# Designing a minibinder against an efflux RND transporter permease subunit

An arginine on one of the target's loops stands out at this site, with four side chains of the starting binder gathered around it. Nearby are a leucine, a glutamate and a patch of aromatic rings. The target is annotated as an efflux RND transporter permease subunit from an unclassified Mesorhizobium, and the sequence may cover just one domain.

Target sequence: MTEAAKHTPGPWHTEGMYVFPRGYQSNPVCGVSRYLGQDSGEISANARLIASAPDMLAVLQQVEAEMAAGFGSSFGETREQVRRAIAKATGA

The starting binder has 78 residues and meets the target with two helices.

Starting sequence: MSLKEKKERLGALKFYLKGVLADKKDFENLANEVKDSDSPDDKRLFEDAEKAIADVEAEAEKVIEKIAKLIEEIEAMA

A model of the two together, with the target as the first chain:
């Protein structure tokens, strides 16, 4: 679904606390804030989750389209795409 | 990874290092602000800031090592 303002296209990737779009070296989409009580592992995990947003959106859009078209009994490829998006978000 | 992709990652790693060092400076400033206080809350805050400094110093060292290795890889492809 197209918004009035388009987000930076995916895929996104991380380096530490920063989320970068593909092809950019020094202009991240965002950085995850570091607060007292958070270590670098937690912060990078949060960044990986954020970086997965374009992949998750694409999969959800495909699921919506397949449900609207009545393809409920043929979700094999869509299920695999969901599994891959989850793996990317969790670092698995 | 292609040479172009390695150079892109090198830029991202340098950006990350700048962010880690900026965080370190912020925590050092916090620690300095409370280091001489007798307040129990300030003593806990000082301890937490020192732990954060140690974490960001360790992370910075890891990033510097990644940068050095990636530079060697880029030079080997030249």
């Amino acid at each position: 679904m197209t918004e009035a303002a388009k987000h930076t296209p995916g895929p996104w990737h991380t380096e530490g606390m920063y989320v970068f779009p593909r092809g950019y070296q020094s202009n991240p989409v965002c950085g995850v804030s570091r607060y007292l009580g958070q270590d670098s592992g937690e912060i990078s995990a949060n960044a990986r989750l954020i970086a997965s947003a374009p992949d998750m959106l694409a999969v959800l859009q495909q699921v919506e389209a397949e449900m609207a078209a009545g393809f409920g009994s043929s979700f094999g490829e869509t299920r695999e795409q969901v599994r891959r998006a989850i793996a990317k978000a969790t670092g698995a | 990874m292609s040479l172009k992709e390695k150079k892109e990652r090198l830029g991202a790693l340098k950006f990350y290092l700048k962010g880690v060092l900026a965080d370190k400076k912020d925590f050092e400033n916090l620690a300095n602000e409370v280091k001489d206080s007798d307040s129990p809350d300030d003593k806990r805050l000082f301890e937490d800031a020192e732990k954060a400094i140690a974490d960001v110093e360790a992370e910075a060292e890891k990033v510097i090592e990644k940068i050095a290795k990636l530079i060697e890889e880029i030079e080997a492809m030249a």

All structures and outcomes here are computational predictions, not measurements. Each step is made from the best design so far and compared with it.

## Step 1: Phe15Tyr and Tyr16Arg

Taken together, Phe15Tyr and Tyr16Arg are predicted to favor binding. Both sit on the binder's first helix. Tyr15 keeps the phenylalanine's packing against the target's Tyr18, Phe20 and Pro28. Arg16 gives up the old ring's contacts with target Met17 and Tyr18, stays against Glu15 and Gly16, and adds a salt bridge to Glu15. On the second helix, binder Glu59 replaces Asp55 as a salt-bridge partner of target Arg34.

The new charge pair at Glu15 is a plausible source of the gain, though neither substitution is isolated. Both carry forward.

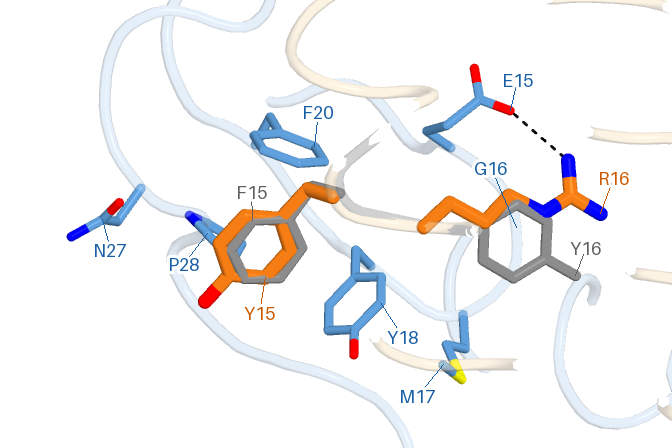
Tyr16Arg and Phe15Tyr beside target Glu15, Tyr18, Phe20 and Pro28, with old side chains in gray, new ones in orange and target residues in blue. Dashes in these pictures mark polar contacts in a single prediction; the text follows the consensus of the predictions, so the two can differ.

## Step 2: Ala12Tyr

Ala12Tyr is classed as strongly affinity-reducing in the prediction. The binder's small Ala12 fits against the target's Glu15, Phe20 and Tyr24, and with tyrosine there, no reliable bound arrangement emerges. The space probably cannot hold a large ring. Ala12 stays.

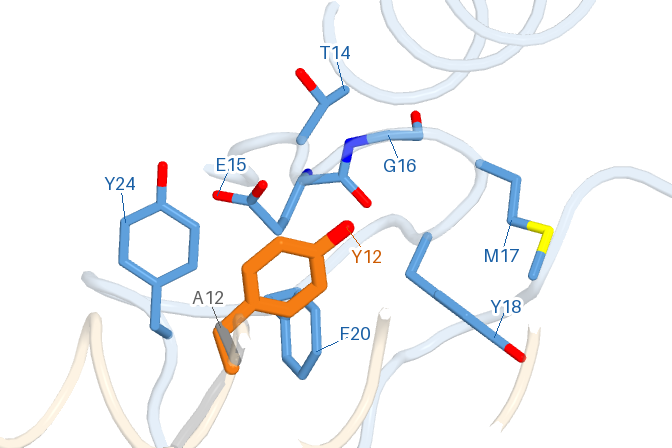
Ala12Tyr laid onto the earlier design's pose, near target Glu15, Phe20 and Tyr24.

## Step 3: Asp48Glu

In a word, the predicted effect of Asp48Glu is neutral. On the binder's second helix, either acid rests against target Leu36. The extra methylene preserves the charge and finds no new partner. The best design so far keeps Asp48.

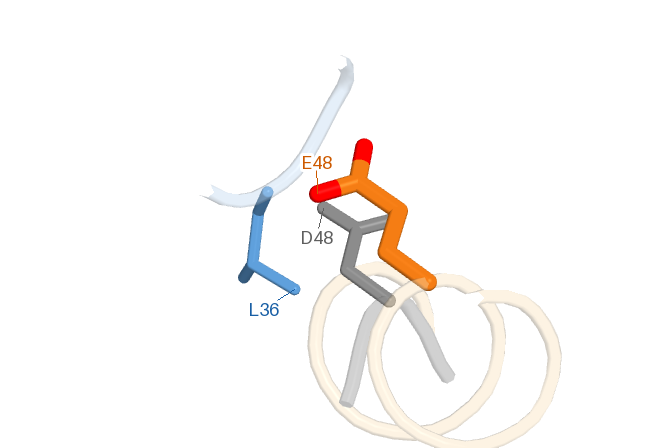
Asp48Glu beside target Leu36.

## Step 4: Tyr15Lys

With Tyr15Lys, predicted binding weakens sharply. Binder Tyr15 lies against the target's Tyr18, Phe20 and Pro28, whereas the lysine variant cannot be placed with confidence. A flexible, charged chain is probably a poor replacement for a flat ring among these three cyclic side chains. Tyr15 is retained.

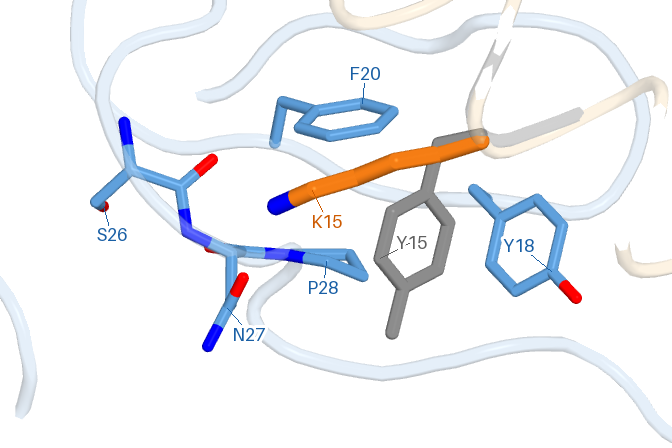
Tyr15Lys overlaid on the earlier design's pose, with target Tyr18, Phe20 and Pro28.

## Step 5: Glu8Pro

With Glu8Pro, the design likely ranks above the best so far in predicted binding. Binder Glu8 only grazes the target loop of Gly23, Tyr24 and Gln25, while proline packs against Tyr24 and Gln25. Binder Asp55 also regains its salt bridge to target Arg34.

Proline often disrupts helices, but here its compact ring may suit the loop's surface well enough to offset that cost. Pro8 carries forward.

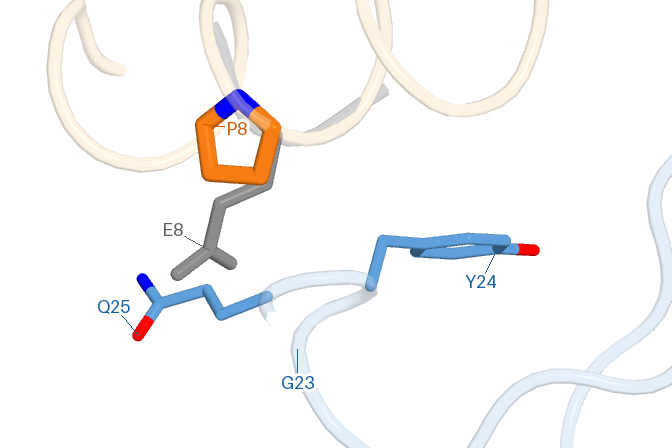
Glu8Pro next to target Gly23, Tyr24 and Gln25.

## Step 6: Gly19Asn, Phe27Met and Leu30Trp

As a set, Gly19Asn, Phe27Met and Leu30Trp appear to disfavor modelled binding heavily. Along the binder's first helix, Gly19 brushes target Met17 and Tyr18, Phe27 packs against Arg34 and Leu36, and Leu30 also meets Leu36. The variant yields no dependable complex. Added bulk at 19 or 30, or the lost ring at 27, could each be responsible. None is kept.

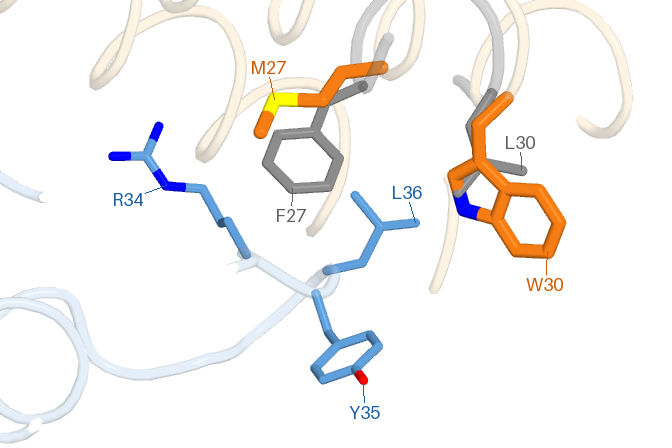
Phe27Met and Leu30Trp near target Arg34, Tyr35 and Leu36.

## Step 7: Tyr15Leu, Ala52Gly and Glu59Lys

The computed classification for Tyr15Leu, Ala52Gly and Glu59Lys is strongly affinity-reducing, and the binder's placement becomes uncertain. Leucine removes the ring that faces target Tyr18, Phe20 and Pro28. Glycine may loosen the second helix where Ala52 lightly touches target Leu36. Lysine reverses the charge of an acid that pairs with target Arg34 and hydrogen-bonds to Ser40. Their shares of the loss cannot be separated, and all are dropped.

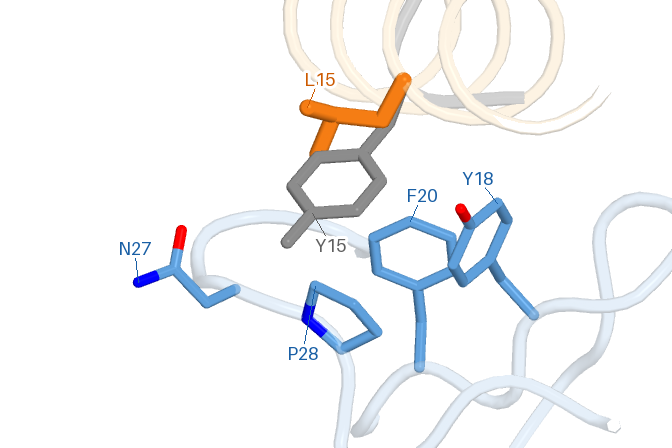
Tyr15Leu placed on the earlier design's pose, among target Tyr18, Phe20 and Pro28.

## Step 8: Asp48Glu, Ala49Leu and Lys62Glu

For Asp48Glu, Ala49Leu and Lys62Glu, the one-word forecast is better. On the second helix, Leu49 packs against target Leu36, which the alanine scarcely reached. Glu48 touches Leu36 as the aspartate did, and neither residue at 62 has a consistent target contact. Binder Phe27 loses its contact with Leu36.

Since Asp48Glu alone was neutral in step 3, the hydrophobic leucine pairing is an attractive explanation, but it is not tested separately. All three carry forward.

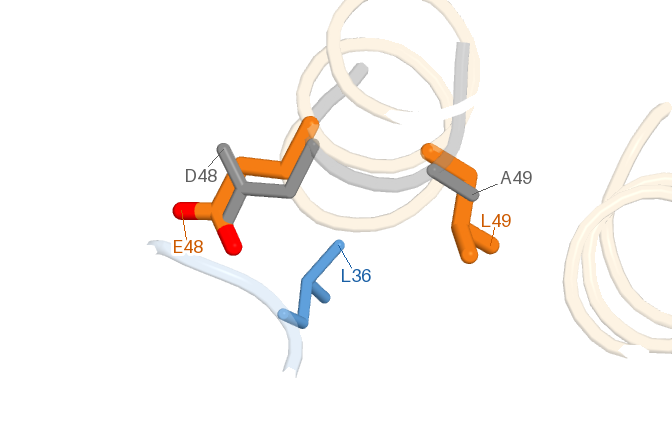
Asp48Glu and Ala49Leu beside target Leu36.

## Step 9: Arg9His, Glu48Asp and Ala52Tyr

With Arg9His, Glu48Asp and Ala52Tyr, computed binding falls steeply. Binder His9 still rests on target Tyr24, but offers Glu15 a hydrogen bond in place of arginine's salt bridge. Tyr52 packs against target Leu36 and Gly37 and hydrogen-bonds to the Gly37 backbone. Meanwhile binder Asp48 and Leu49 lose touch with Leu36, although Phe27 returns to it.

The tyrosine may displace useful packing, and the lost charge pair may add to the cost. The set is discarded.

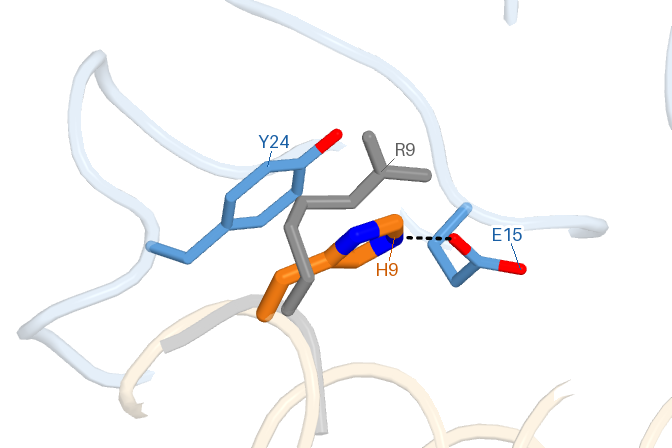
Arg9His with target Glu15 and Tyr24.

## Step 10: Arg9Lys, Glu48Leu and Asp55Pro

With Arg9Lys, Glu48Leu and Asp55Pro, the design is expected to rank far below the best so far as a binder. Lys9 preserves the contacts with target Glu15 and Tyr24, and Leu48 still meets Leu36. Pro55, however, loses everything the aspartate supplied: a salt bridge to target Arg34, packing against Asp39, and hydrogen bonds to Ser40, including its backbone. Binder Glu59 also loses its hydrogen bond to Ser40.

Position 55 is the leading suspect, especially as proline may distort the helix. Nothing carries forward.

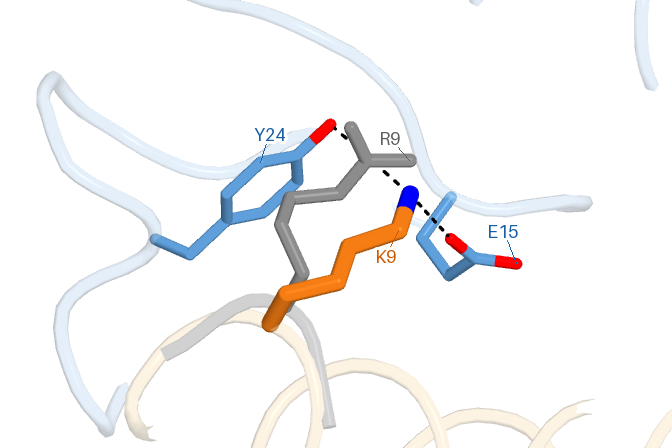
Arg9Lys with target Glu15 and Tyr24.

## Step 11: Pro8Ala and Arg9Asn

Taken as a pair, Pro8Ala and Arg9Asn appear to disfavor predicted binding strongly. Binder Ala8 keeps target Tyr24 but loses Gln25. Asn9, short and uncharged, holds neither Glu15 nor Tyr24. Binder Lys4 and Glu5 now reach Tyr24, while Asp55 loses some contacts with target Asp39 and Ser40, suggesting that the binder shifts. Pro8 and Arg9 remain.

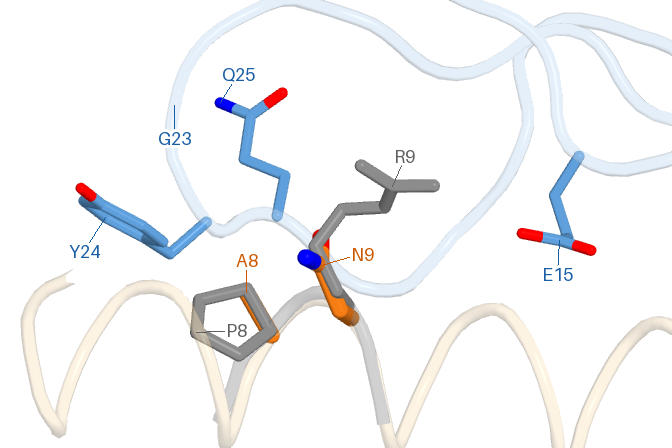
Pro8Ala and Arg9Asn near target Glu15, Tyr24 and Gln25.

## Step 12: Phe27Val, Glu48His and Glu59Gln

Phe27Val, Glu48His and Glu59Gln together fall in the strongly affinity-reducing class, by prediction. Binder Val27 hardly reaches target Arg34, and His48 leaves Leu36 for a glancing contact with Gly37. Gln59 rests against target Ser40 without the former hydrogen bond or the salt bridge to Arg34. Binder Val56 also comes off Arg34.

The arginine thus loses both nonpolar cover and a charge partner, which may explain the drop. None is adopted.

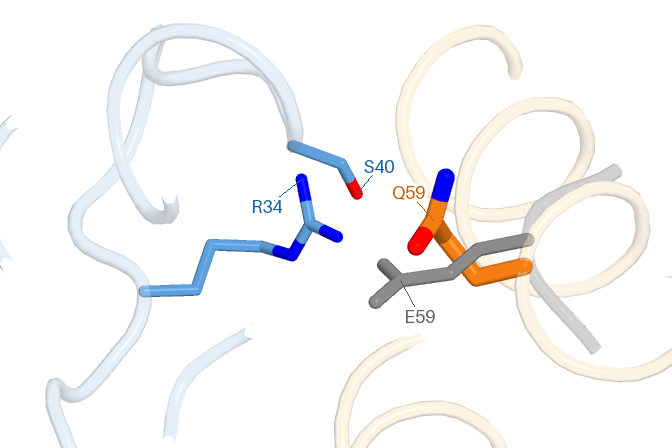
Glu59Gln beside target Arg34 and Ser40.

## Step 13: Arg9Lys, Tyr15Lys and Glu48Leu

Summed up briefly, the prediction for Arg9Lys, Tyr15Lys and Glu48Leu is much worse. No trustworthy complex is obtained. Lys9 and Leu48 kept their contacts with target Glu15, Tyr24 and Leu36 in step 10, whereas Tyr15Lys alone had this same effect in step 4. Losing the binder's ring against target Tyr18, Phe20 and Pro28 is probably enough to account for it. The set is left behind.

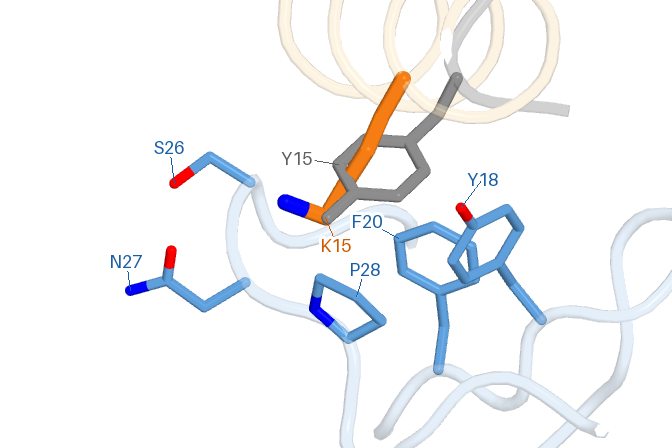
Tyr15Lys near target Tyr18, Phe20 and Pro28.

## Step 14: Arg9His, Ala12Val and Asp55Phe

With Arg9His, Ala12Val and Asp55Phe, modelled binding weakens greatly. Binder His9 again trades the salt bridge with target Glu15 for a hydrogen bond. Val12 keeps alanine's neighbors, target Glu15, Phe20 and Tyr24. Phe55 finds no stable partner, so the aspartate's links to target Arg34, Asp39 and Ser40 disappear.

Binder Lys66 gains a salt bridge to target Glu15, but this apparently does not make up for the lost polar contacts. All three are set aside.

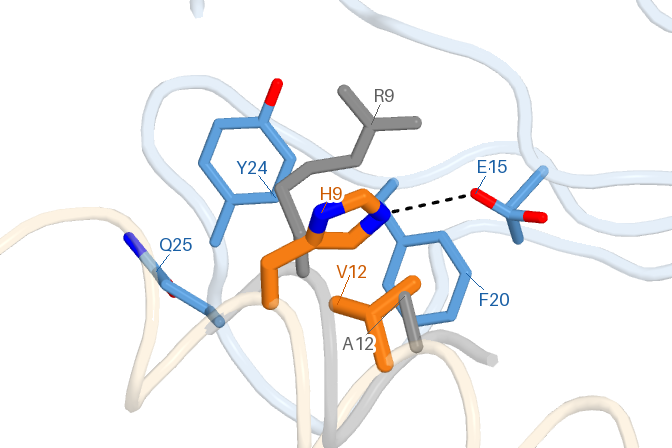
Ala12Val and Arg9His among target Glu15, Phe20 and Tyr24.

## Step 15: Leu13Asn, Phe27Tyr and Leu49Trp

With Leu13Asn, Phe27Tyr and Leu49Trp, the design likely sits far below the best so far in predicted affinity. Binder Asn13 replaces leucine's packing against target Glu15 with a hydrogen bond. Tyr27 still lies against target Arg34, and Trp49 against Leu36. With so much preserved, the contacts do not explain the size of the loss. The best design so far is unchanged.

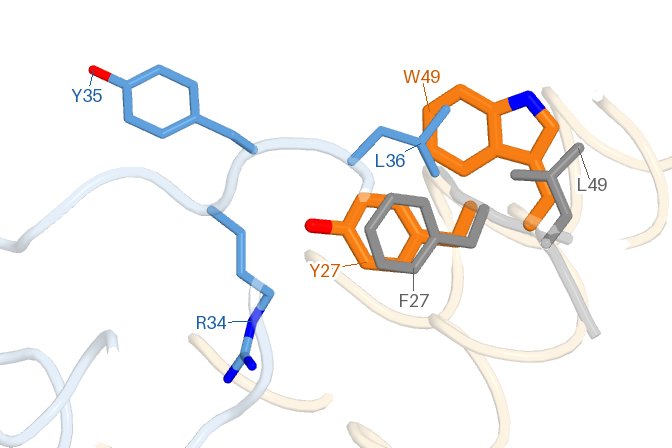
Phe27Tyr and Leu49Trp near target Arg34, Tyr35 and Leu36.

## Step 16: Pro8Glu, Tyr15Phe and Leu49Ala

Taken together, Pro8Glu, Tyr15Phe and Leu49Ala are predicted to disfavor binding heavily. Each restores a starting residue. Binder Glu8 meets target Gly23 instead of Tyr24 and Gln25. Ala49 only skims target Leu36, though binder Phe27 and Leu30 now pack against it. Phe15 keeps all of the tyrosine's partners.

The result fits the gains in steps 5 and 8, but leaves the value of the tyrosine hydroxyl unresolved. The reversions are not kept.

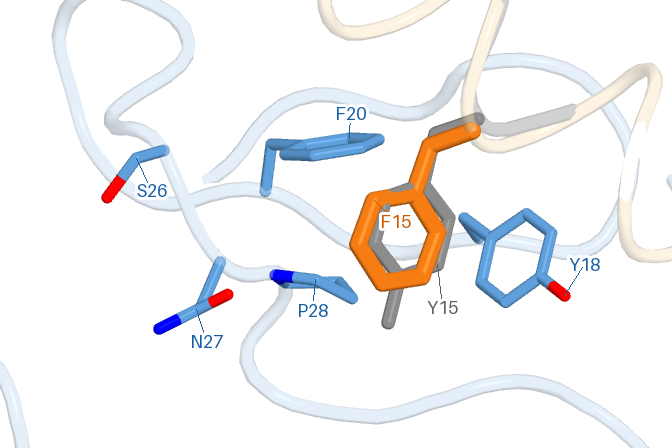
Tyr15Phe against target Tyr18, Phe20 and Pro28.

## Step 17: Arg16Lys

Arg16Lys is classed by the prediction as strongly affinity-reducing. Binder Arg16 packs against target Glu15 and Gly16 and forms a salt bridge with Glu15. With lysine, the binding position is no longer well defined, although the charge is the same. Arginine and the original tyrosine both end in broad, flat groups, so shape may matter here as well. Arg16 stays.

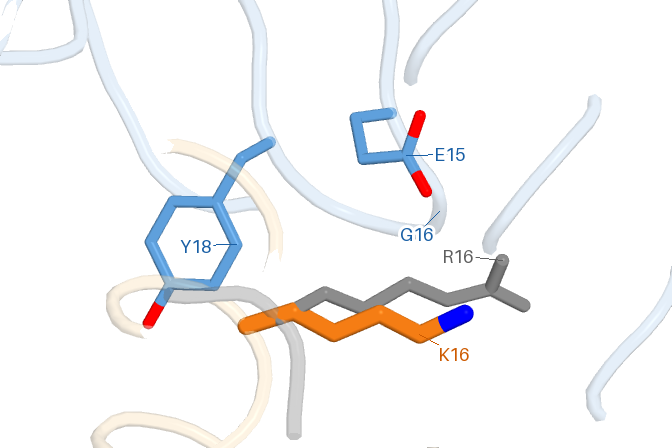
Arg16Lys near target Glu15, Gly16 and Tyr18.

## The resulting design

The best design overall comes from step 8 and carries Glu8Pro, Phe15Tyr, Tyr16Arg, Asp48Glu, Ala49Leu and Lys62Glu. Its modelled interface is confident, and its predicted binding is far better than that of the start.

Final sequence: MSLKEKKPRLGALKYRLKGVLADKKDFENLANEVKDSDSPDDKRLFEELEKAIADVEAEAEEVIEKIAKLIEEIEAMA

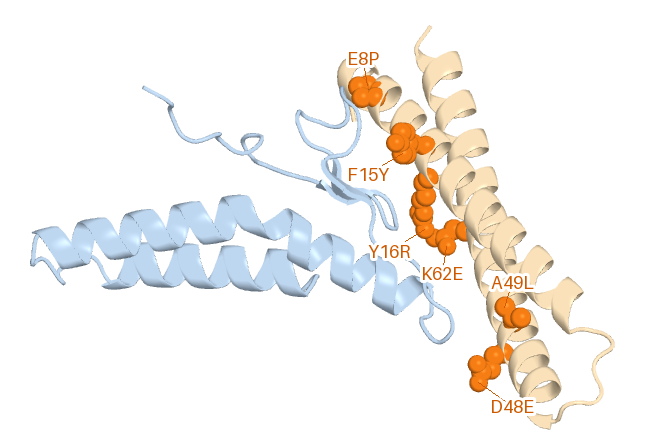
The whole final complex, with the target in pale blue, the binder in pale orange and side chains that differ from the start as orange spheres.

## What the predictions favor

On the binder's first helix, the predictions favor an aromatic ring at 15 against target Tyr18, Phe20 and Pro28, a small residue at 12, and proline at 8 against target Tyr24 and Gln25. Target Glu15 is best served by arginines at binder positions 9 and 16, with Leu13 packing alongside.

Around target Arg34, they favor acids at binder positions 23, 55 and 59, with Phe27 and Val56 providing nonpolar cover. Asp55 and Glu59 also hydrogen-bond to target Ser40. Target Leu36 appears to suit a leucine at binder position 49, with either acid at 48. These preferences rest on modelled contacts and mostly on combined substitutions, so they are less certain.

The clearest substitutions to avoid in the binder are tyrosine at 12 and lysine at 15 or 16, each of which alone costs a confident prediction. Removing Arg9, Asp55 or Glu59, or putting large rings at 49 or 52, also looks unfavorable, though each is seen only alongside other changes.